Designing a minibinder for a Salinicoccus DUF6036 family nucleotidyltransferase

Target sequence: MHKFYKDAIERYEMLDEMLEEAGISDVEIIIIGGEAGRTLLGEDKYRSTIDIDFISEQDLQSETIKIITNVGLELVGVSETPPPEDMQKKYPVSFKNLTVYYPSIEDFALTKLMSVRGKDEEDLINYPILDGCNLKEIRERIEEYKSYIVSDKNPDYNFKKLDEYIEKRRLIE

Starting binder: MKLTFFPFGYRNPEGRPVLGVKVDHKDAEFMKSYLGKEPIFISKTFALFSIEVDSEEEIEKAVEKLEKIAEELAQ

This is the structural model for those sequences.
């Protein structure tokens, strides 16, 4: 699998041409998940991934979403925290009909901190995600996003262990 | 024949993975005939096909099979 996986840029180039042929323009996507991690931290400094996950602030038509998924990108669900409108749109890669953005390292960290998933906890510990973050911003945004969570008292939310993660990262240094 | 592979982000109703195959436009008719199916996209530049495979383990076998055919055509 990994041996045959091509550069994400080739995927975006195919996508732009497919959008052109469909007469679709002005598409904006934000790359998230493992591919964002590889870009933000460095290809050799984050775990490998097969999938390229994305979100968009736009209300994309079903035809557009189908074209995007036909080049192997996956749309992530609407209950994402941080919400798409709060994510930075950094490091643009511009084509004729498509612009591809990446989030900030803080946005990336927050997707894992506002999660209950053990894999997201493992990523926060095993990779230098928090090392690159403005921790004041992280703490402020956690407090804001708590109000979006139906049960913010759930002890399994990763953000409840933020100080533990920071300490663990410092000891790995 | 130049081949580019990637996985799709969706599954068929039985949950089986889908393999994407890109070929240059000049190779589209051969690939259509070989796979017995229409491309899901074709332009002046390239054609894109989707191949349903039985499992993620079978993806590598499908890639190897297609690469072998591409090598034979290059001779």
């Amino acid at each position: 699998m990994h041996k045959f996986y091509k550069d994400a840029i080739e995927r975006y180039e195919m996508l732009d041409e497919m959008l052109e042929e469909a007469g679709i323009s002005d598409v904006e996507i934000i790359i998230i998940g493992g591919e964002a991690g590889r870009t933000l931290l460095g290809e050799d400094k984050y775990r490998s991934t097969i999938d390229i996950d994305f979100i968009s602030e736009q209300d994309l038509q079903s035809e557009t979403i189908k074209i995007i998924t036909n080049v192997g990108l996956e749309l992530v669900g609407v209950s994402e925290t941080p919400p798409p409108e709060d994510m930075q749109k950094k490091y643009p890669v511009s084509f004729k009909n498509l612009t591809v953005y990446y989030p900030s390292i803080e946005d990336f960290a927050l997707t894992k901190l506002m999660s209950v998933r053990g894999k997201d906890e493992e990523d926060l510990i095993n990779y230098p995600i928090l090392d690159g973050c403005n921790l004041k911003e992280i703490r402020e945004r956690i407090e804001e996003y708590k109000s979006y969570i139906v049960s913010d008292k759930n002890p399994d939310y990763n953000f409840k262990k933020l100080d533990e993660y920071i300490e663990k990262r410092r000891l790995i240094e | 024949m130049k081949l580019t592979f990637f996985p799709f982000g969706y599954r068929n109703p039985e949950g089986r993975p889908v393999l994407g195959v890109k070929v240059d436009h000049k190779d589209a008719e051969f690939m259509k005939s070989y796979l017995g199916k229409e491309p899901i996209f074709i332009s002046k530049t390239f054609a894109l096909f989707s191949i349903e495979v039985d499992s993620e383990e079978e993806i590598e076998k499908a890639v190897e099979k297609l690469e072998k055919i591409a090598e034979e055509l290059a001779q």

Every structure here, and every gain, loss or tie, is a computational estimate rather than a measurement.

What happens when the starting binder receives Pro17→Tyr, Ser33→Lys and Ile69→Lys, at positions with no steady target contact?

Prediction: The replacements are predicted to improve binding, and this design becomes the template, the best so far and the base for further changes. No new side chain touches the target steadily, but binder Tyr10 gains a hydrogen bond to target Thr69's backbone and packs against target Glu74, suggesting an indirect effect.

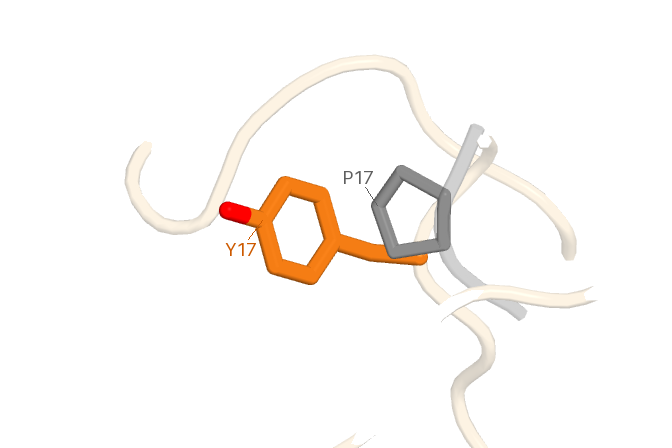
Pro17→Tyr, with the old side chain gray and the new one orange; target residues, otherwise blue, are too distant to appear. Dashes in these pictures mark polar contacts in a single prediction; the description keeps to bonds found in a majority of the models.

What about Phe8→Met, Phe41→Leu and Glu60→Asp? Binder Phe8 rests on target Asn70, Val71 and Gly72, Phe41 on target Met18 and Glu21, and Glu60 on target Phe4.

Prediction: The set is predicted to destabilize the complex, so the template stays. Met8 loses target Asn70, Leu41 trades target Glu21 for Asn70 and Val71, and Asp60 loses steady contact. Binder Tyr10's recent gains also disappear.

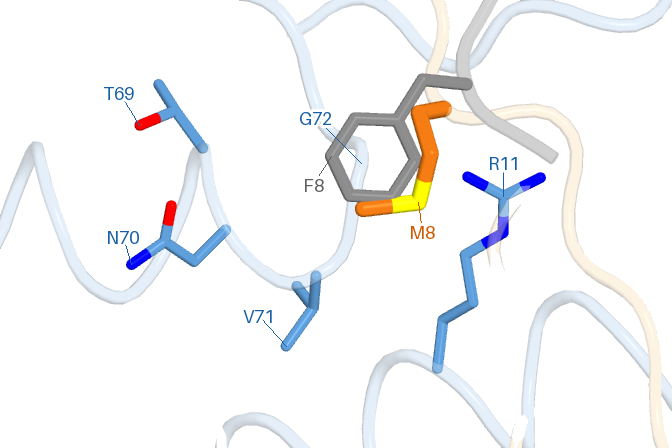
Phe8→Met near target Asn70, Val71 and Gly72.

How do Tyr10→Phe, Phe41→Met and Glu56→Asp fare? Binder Tyr10 bonds to target Thr69 and lies against Gly72 and Glu74, Phe41 covers target Met18 and Glu21, and Glu56 grazes target Ile50.

Prediction: They are predicted to impair binding. Phe10 keeps the packing but loses the hydrogen bond. Met41 moves toward target Asn70 and Val71, as leucine did, and binder Leu48 leaves target Met18. A flexible chain may fill this site less well than a flat ring.

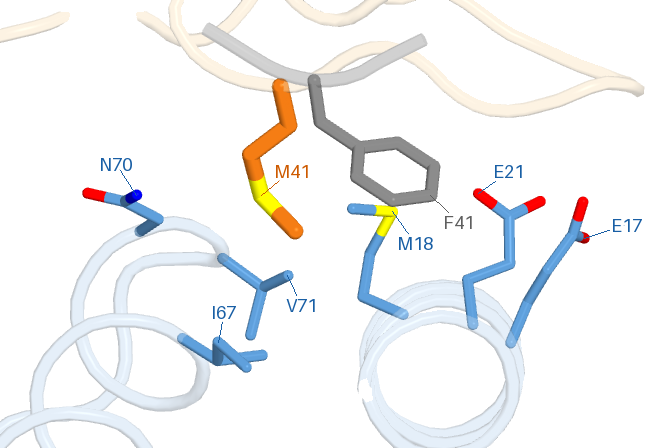
Phe41→Met near target Met18, Glu21, Asn70 and Val71.

What follows from Pro7→Arg and Leu48→Lys? Binder Pro7 touches target Phe4 and makes a backbone hydrogen bond to target Arg11, while Leu48 meets target Met18.

Prediction: The pair is predicted to destabilize the complex severely, and no reliable binding arrangement emerges. Burying lysine's charge against methionine could be costly, as could bringing arginine near target Arg11.

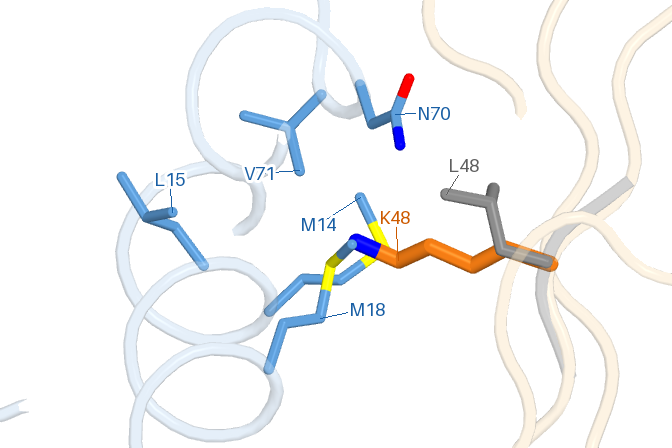
Leu48→Lys overlaid on the template's pose, near target Met14, Leu15 and Met18.

What do Phe41→Tyr and Ser43→Pro do? Binder Phe41 sits on target Met18 and Glu21, while Ser43 hydrogen-bonds to target Glu17 and touches Glu21.

Prediction: Together they are predicted to impair binding greatly. Tyr41 forms a hydrogen bond with target Asn70 but leaves Glu21, and Pro43 cannot donate serine's bond to target Glu17. Binder Tyr10 also loses its hold on target Thr69 and Glu74. These losses apparently outweigh the new bonds, including backbone bonds from the binder's loop to target Glu17.

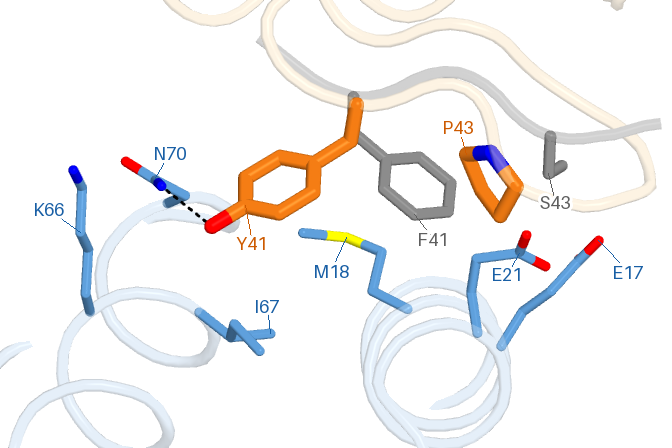
Phe41→Tyr and Ser43→Pro near target Glu17, Met18, Glu21 and Asn70.

How does the binder respond to Phe8→Leu, Tyr10→Glu and Ile40→Phe? Its Phe8 spans target Asn70 to Gly72, Tyr10 contacts target Thr69, Gly72 and Glu74, and Ile40 touches target Asn70.

Prediction: Binding is predicted to be essentially unchanged, and the template is kept. Leu8 and Phe40 both lean on target Asn70, while Glu10 has no steady partner. New packing elsewhere, such as binder Phe6 on target Val71, may offset the losses.

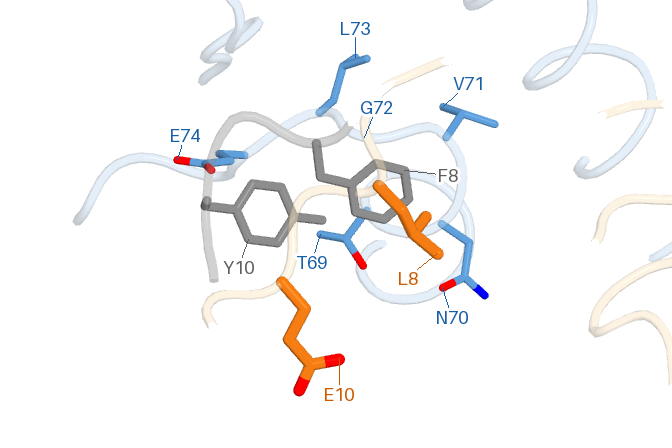
Phe8→Leu and Tyr10→Glu beside target Thr69 to Glu74.

What if the replacements are Phe8→Ser and Phe41→Asp? The binder's rings cover target Asn70 to Gly72 and target Met18 and Glu21, respectively.

Prediction: This design is predicted to impair binding drastically, with no dependable placement on the target. Both replacements remove nonpolar surface, and aspartate would probably be repelled by target Glu21.

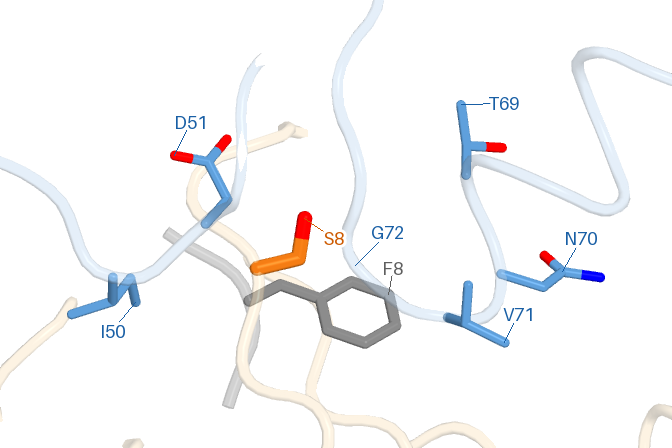
Phe8→Ser near target Asn70, Val71 and Gly72.

What comes of Thr45→Tyr and Glu56→Arg? Binder Thr45 hydrogen-bonds to target Glu17, and Glu56 only brushes target Ile50.

Prediction: The combination is predicted to destabilize the complex. Arg56 makes a salt bridge with target Asp51, but Tyr45 merely packs against target Glu17, and binder Ser43 loses its bond there too. The short hydroxyl side chains may be worth more than the new charge pair.

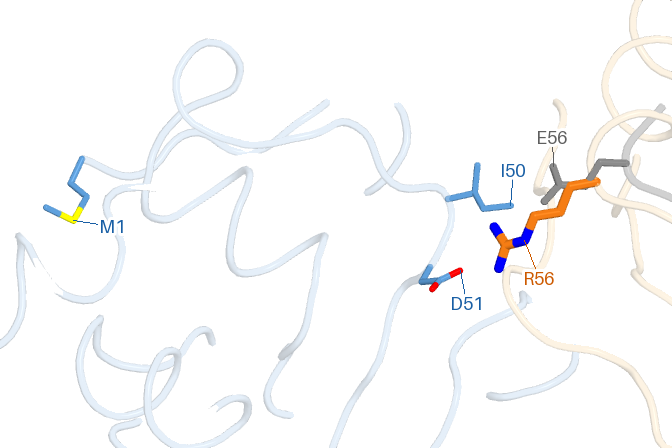
Glu56→Arg near target Met1, Ile50 and Asp51.

What is the effect of His25→Arg and Lys26→Glu, in the binder's first helix, where neither residue steadily touches the target?

Prediction: They are predicted to stabilize the complex greatly, and this design becomes the template. Both positions remain out of contact, yet the binder shifts. Its Phe8 leaves target Asn70 for target Arg11 and Met14, its Arg11 gains a backbone hydrogen bond to target Asp51, and its Pro7 gives up target Phe4 and Arg11. The contacts do not explain how the replacements cause this.

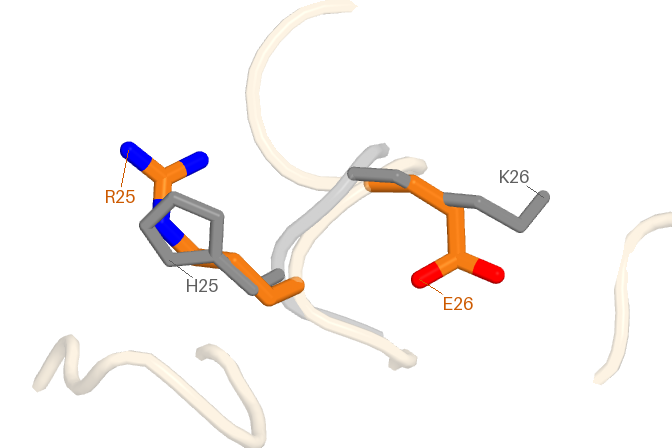
His25→Arg and Lys26→Glu, with no target residue near enough to draw.

How do Tyr10→Phe and Ile40→Leu affect this template? Binder Tyr10 now rests on target Gly72, and Ile40 on target Asn70.

Prediction: They are predicted to impair binding. Phe10 spreads along target Thr69 and Gly72 to Glu74, while Leu40 hardly reaches target Asn70. The binder shifts and loses the recent gains of its Phe8 and Arg11, which may matter more than the added packing.

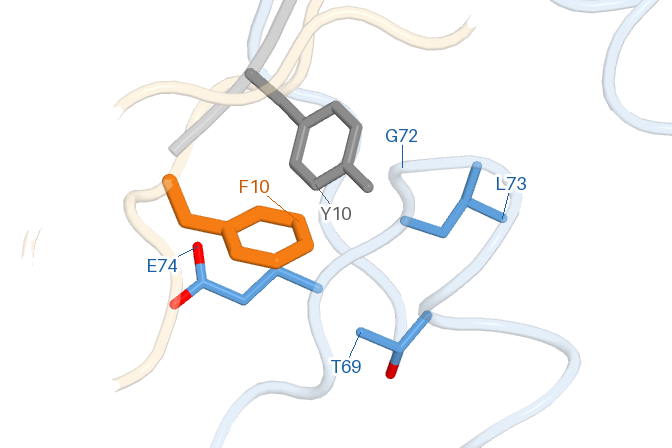
Tyr10→Phe near target Thr69, Gly72 and Glu74, with the template overlaid on the new pose.

What about Thr4→Asn, Phe8→Asn and Tyr10→Asp? Binder Thr4 has no steady contact, Phe8 lies against target Arg11, Met14 and Val71, and Tyr10 against target Gly72.

Prediction: The trio is predicted to destabilize the complex sharply. In a shifted pose, Asn4 skims target Glu10, Asn8 touches only target Gly72, and Asp10 sits close to the like-charged target Glu74. Lost nonpolar packing and repulsion probably both contribute.

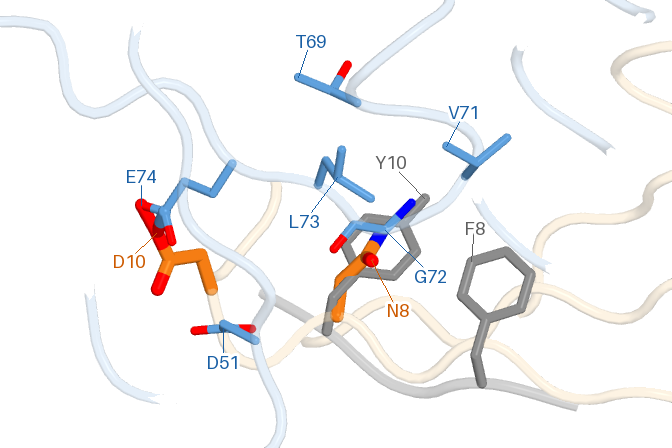
Phe8→Asn and Tyr10→Asp near target Val71, Gly72 and Glu74, with the template overlaid on the new pose.

How do Phe8→Tyr and Phe41→Ile fare? Binder Phe8 contacts target Arg11, Met14 and Val71, and Phe41 contacts target Met18 and Glu21.

Prediction: They are predicted to impair binding severely, leaving the binder's position uncertain. Tyrosine's hydroxyl may be awkward to bury, and branched isoleucine may not reproduce a ring's broad face.

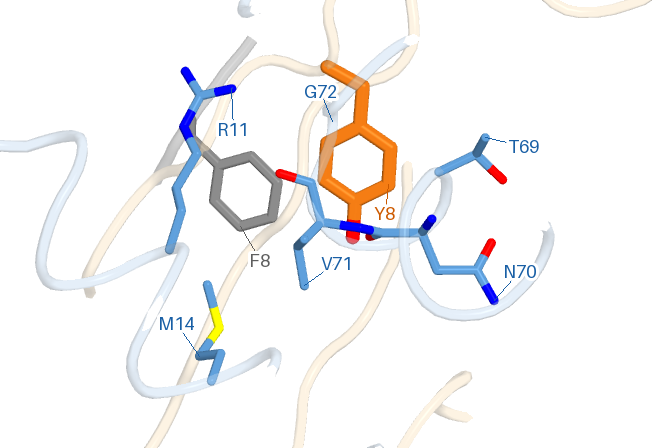
Phe8→Tyr overlaid on the template's pose, near target Arg11, Met14 and Val71.

What results from Phe6→Leu, Arg11→Gln and Leu48→Val? Binder Phe6 packs against target Glu10, Arg11 and Met14. Binder Arg11 holds target Asp51 by a salt bridge and a backbone hydrogen bond, and Leu48 touches target Met18.

Prediction: These replacements are predicted to destabilize the complex greatly, and no trustworthy pose is found. Neutral glutamine cannot form the salt bridge, and the smaller nonpolar side chains may leave gaps.

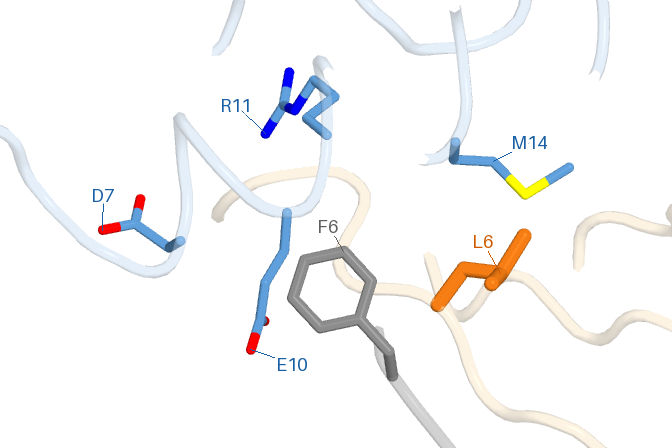
Phe6→Leu near target Asp7, Glu10, Arg11 and Met14.

What happens with Phe41→Leu, Phe46→Ile and Leu48→Ile? All three binder residues meet target Met18; Phe41 also reaches target Glu21, and Phe46 target Met14 and Glu17.

Prediction: The design is predicted to impair binding markedly. All still touch target Met18, but Leu41 loses Glu21 and Ile46 loses Met14, which Ile48 picks up. The binder shifts, pulling its Phe8 off target Arg11 and Met14. Shape seems to matter here as well as hydrophobicity.

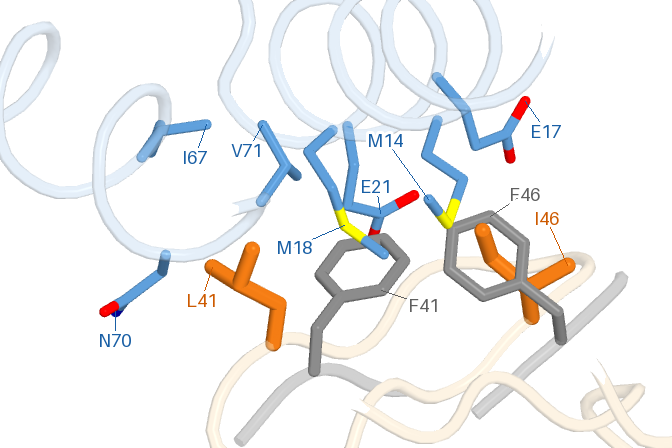
Phe41→Leu and Phe46→Ile near target Met14, Glu17, Met18 and Glu21.

What do Phe6→Trp and Phe8→Tyr bring? Both binder rings lie on target Arg11 and Met14, with Phe6 also against target Glu10 and Phe8 against target Val71.

Prediction: The pair is predicted to destabilize the complex strongly. Tyr8 retains its packing and adds a hydrogen bond to target Asn70's backbone, but Trp6 has no steady contact, and binder Arg11 loses its backbone bond to target Asp51. Tryptophan may be too bulky, though its effect is not isolated.

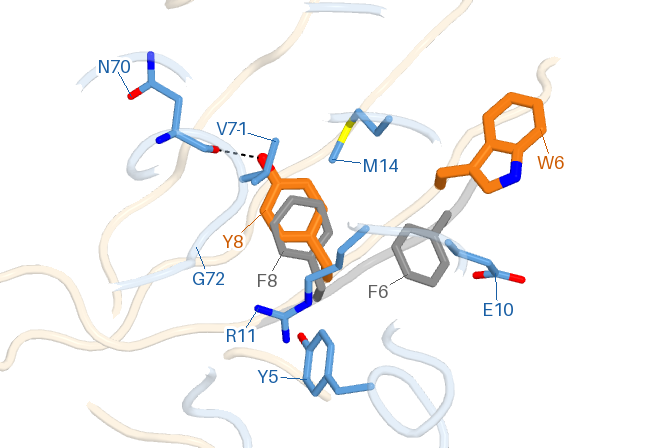
Phe6→Trp and Phe8→Tyr near target Glu10, Arg11, Met14 and Asn70.

How about Leu3→Tyr, Tyr10→Asp and Arg11→Asp? Binder Leu3 has no steady contact, Tyr10 touches target Gly72, and Arg11 pairs with target Asp51.

Prediction: They are predicted to impair binding by a wide margin. Tyr3 finds target Phe4, but Asp10 approaches target Glu74, Asp11 loses target Asp51, and the binder shifts. This acidic part of the target probably repels the aspartates.

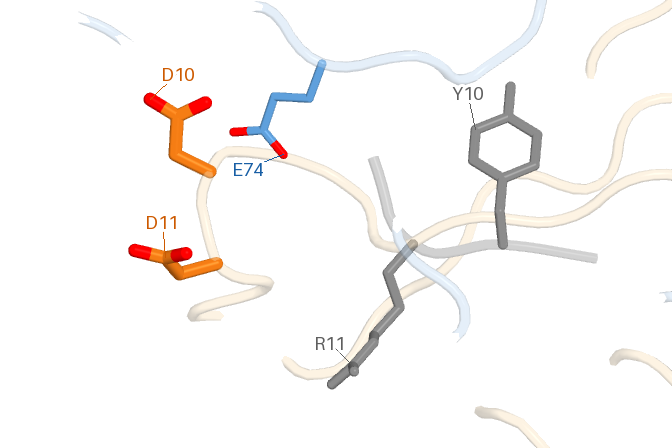
Tyr10→Asp and Arg11→Asp near target Glu74, with the template overlaid on the new pose.

What follows from Phe8→Tyr, Gly9→Leu and Phe46→Arg? Binder Phe8 covers target Arg11, Met14 and Val71, Gly9 lightly touches target Arg11 and Ile50, and Phe46 covers target Met14, Glu17 and Met18.

Prediction: The set is predicted to destabilize the complex severely, with no convincing docked structure. Leucine may crowd the space glycine leaves, and arginine would put a charge against the target's methionines.

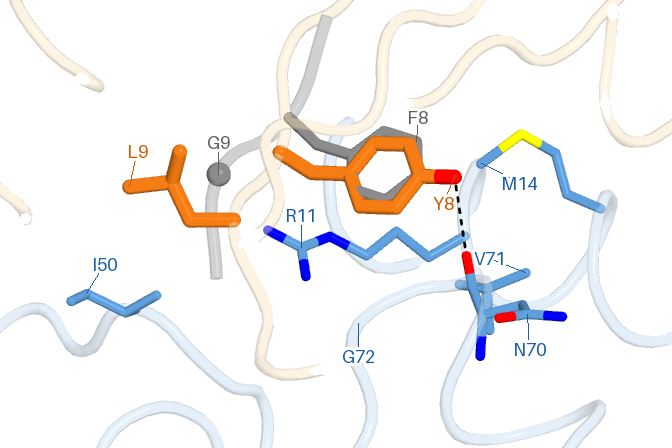
Phe8→Tyr and Gly9→Leu near target Arg11, Met14, Ile50 and Val71.

The best design carries Pro17→Tyr, His25→Arg, Lys26→Glu, Ser33→Lys and Ile69→Lys. It is predicted to bind far better than the starting binder, through a confidently modelled interface in which its Tyr17 now packs against target Ile50.

Its sequence is: MKLTFFPFGYRNPEGRYVLGVKVDREDAEFMKKYLGKEPIFISKTFALFSIEVDSEEEIEKAVEKLEKKAEELAQ

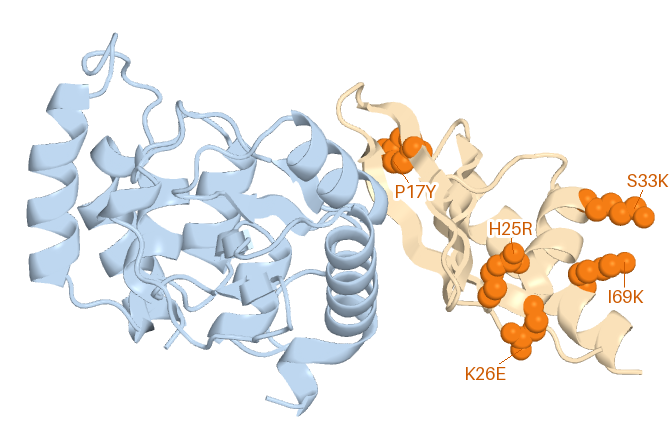
The final complex, with the target pale blue, the binder pale orange and side chains that differ from the start as orange spheres.

The predictions favor nonpolar cover over the target helix bearing Met14 and Met18, supplied by phenylalanine at binder positions 6, 8, 41 and 46 and leucine at 48. Around this core they favor charged or polar partners for the target's acids: binder Arg11 for Asp51, Lys22 for Glu10, and Ser43 and Thr45 for Glu17. Binder Tyr10 and Ile40 pack against target Gly72 and Asn70, and Arg25 with Glu26 is favored despite lying outside the interface.

The predictions argue against charged or small polar residues in the core, resizing its rings or adding hydroxyls to them, and aspartate near target Asp51 or Glu74, although one design with Leu8, Glu10 and Phe40 was tolerated. Because replacements always came in groups, each preference at a single position remains an inference.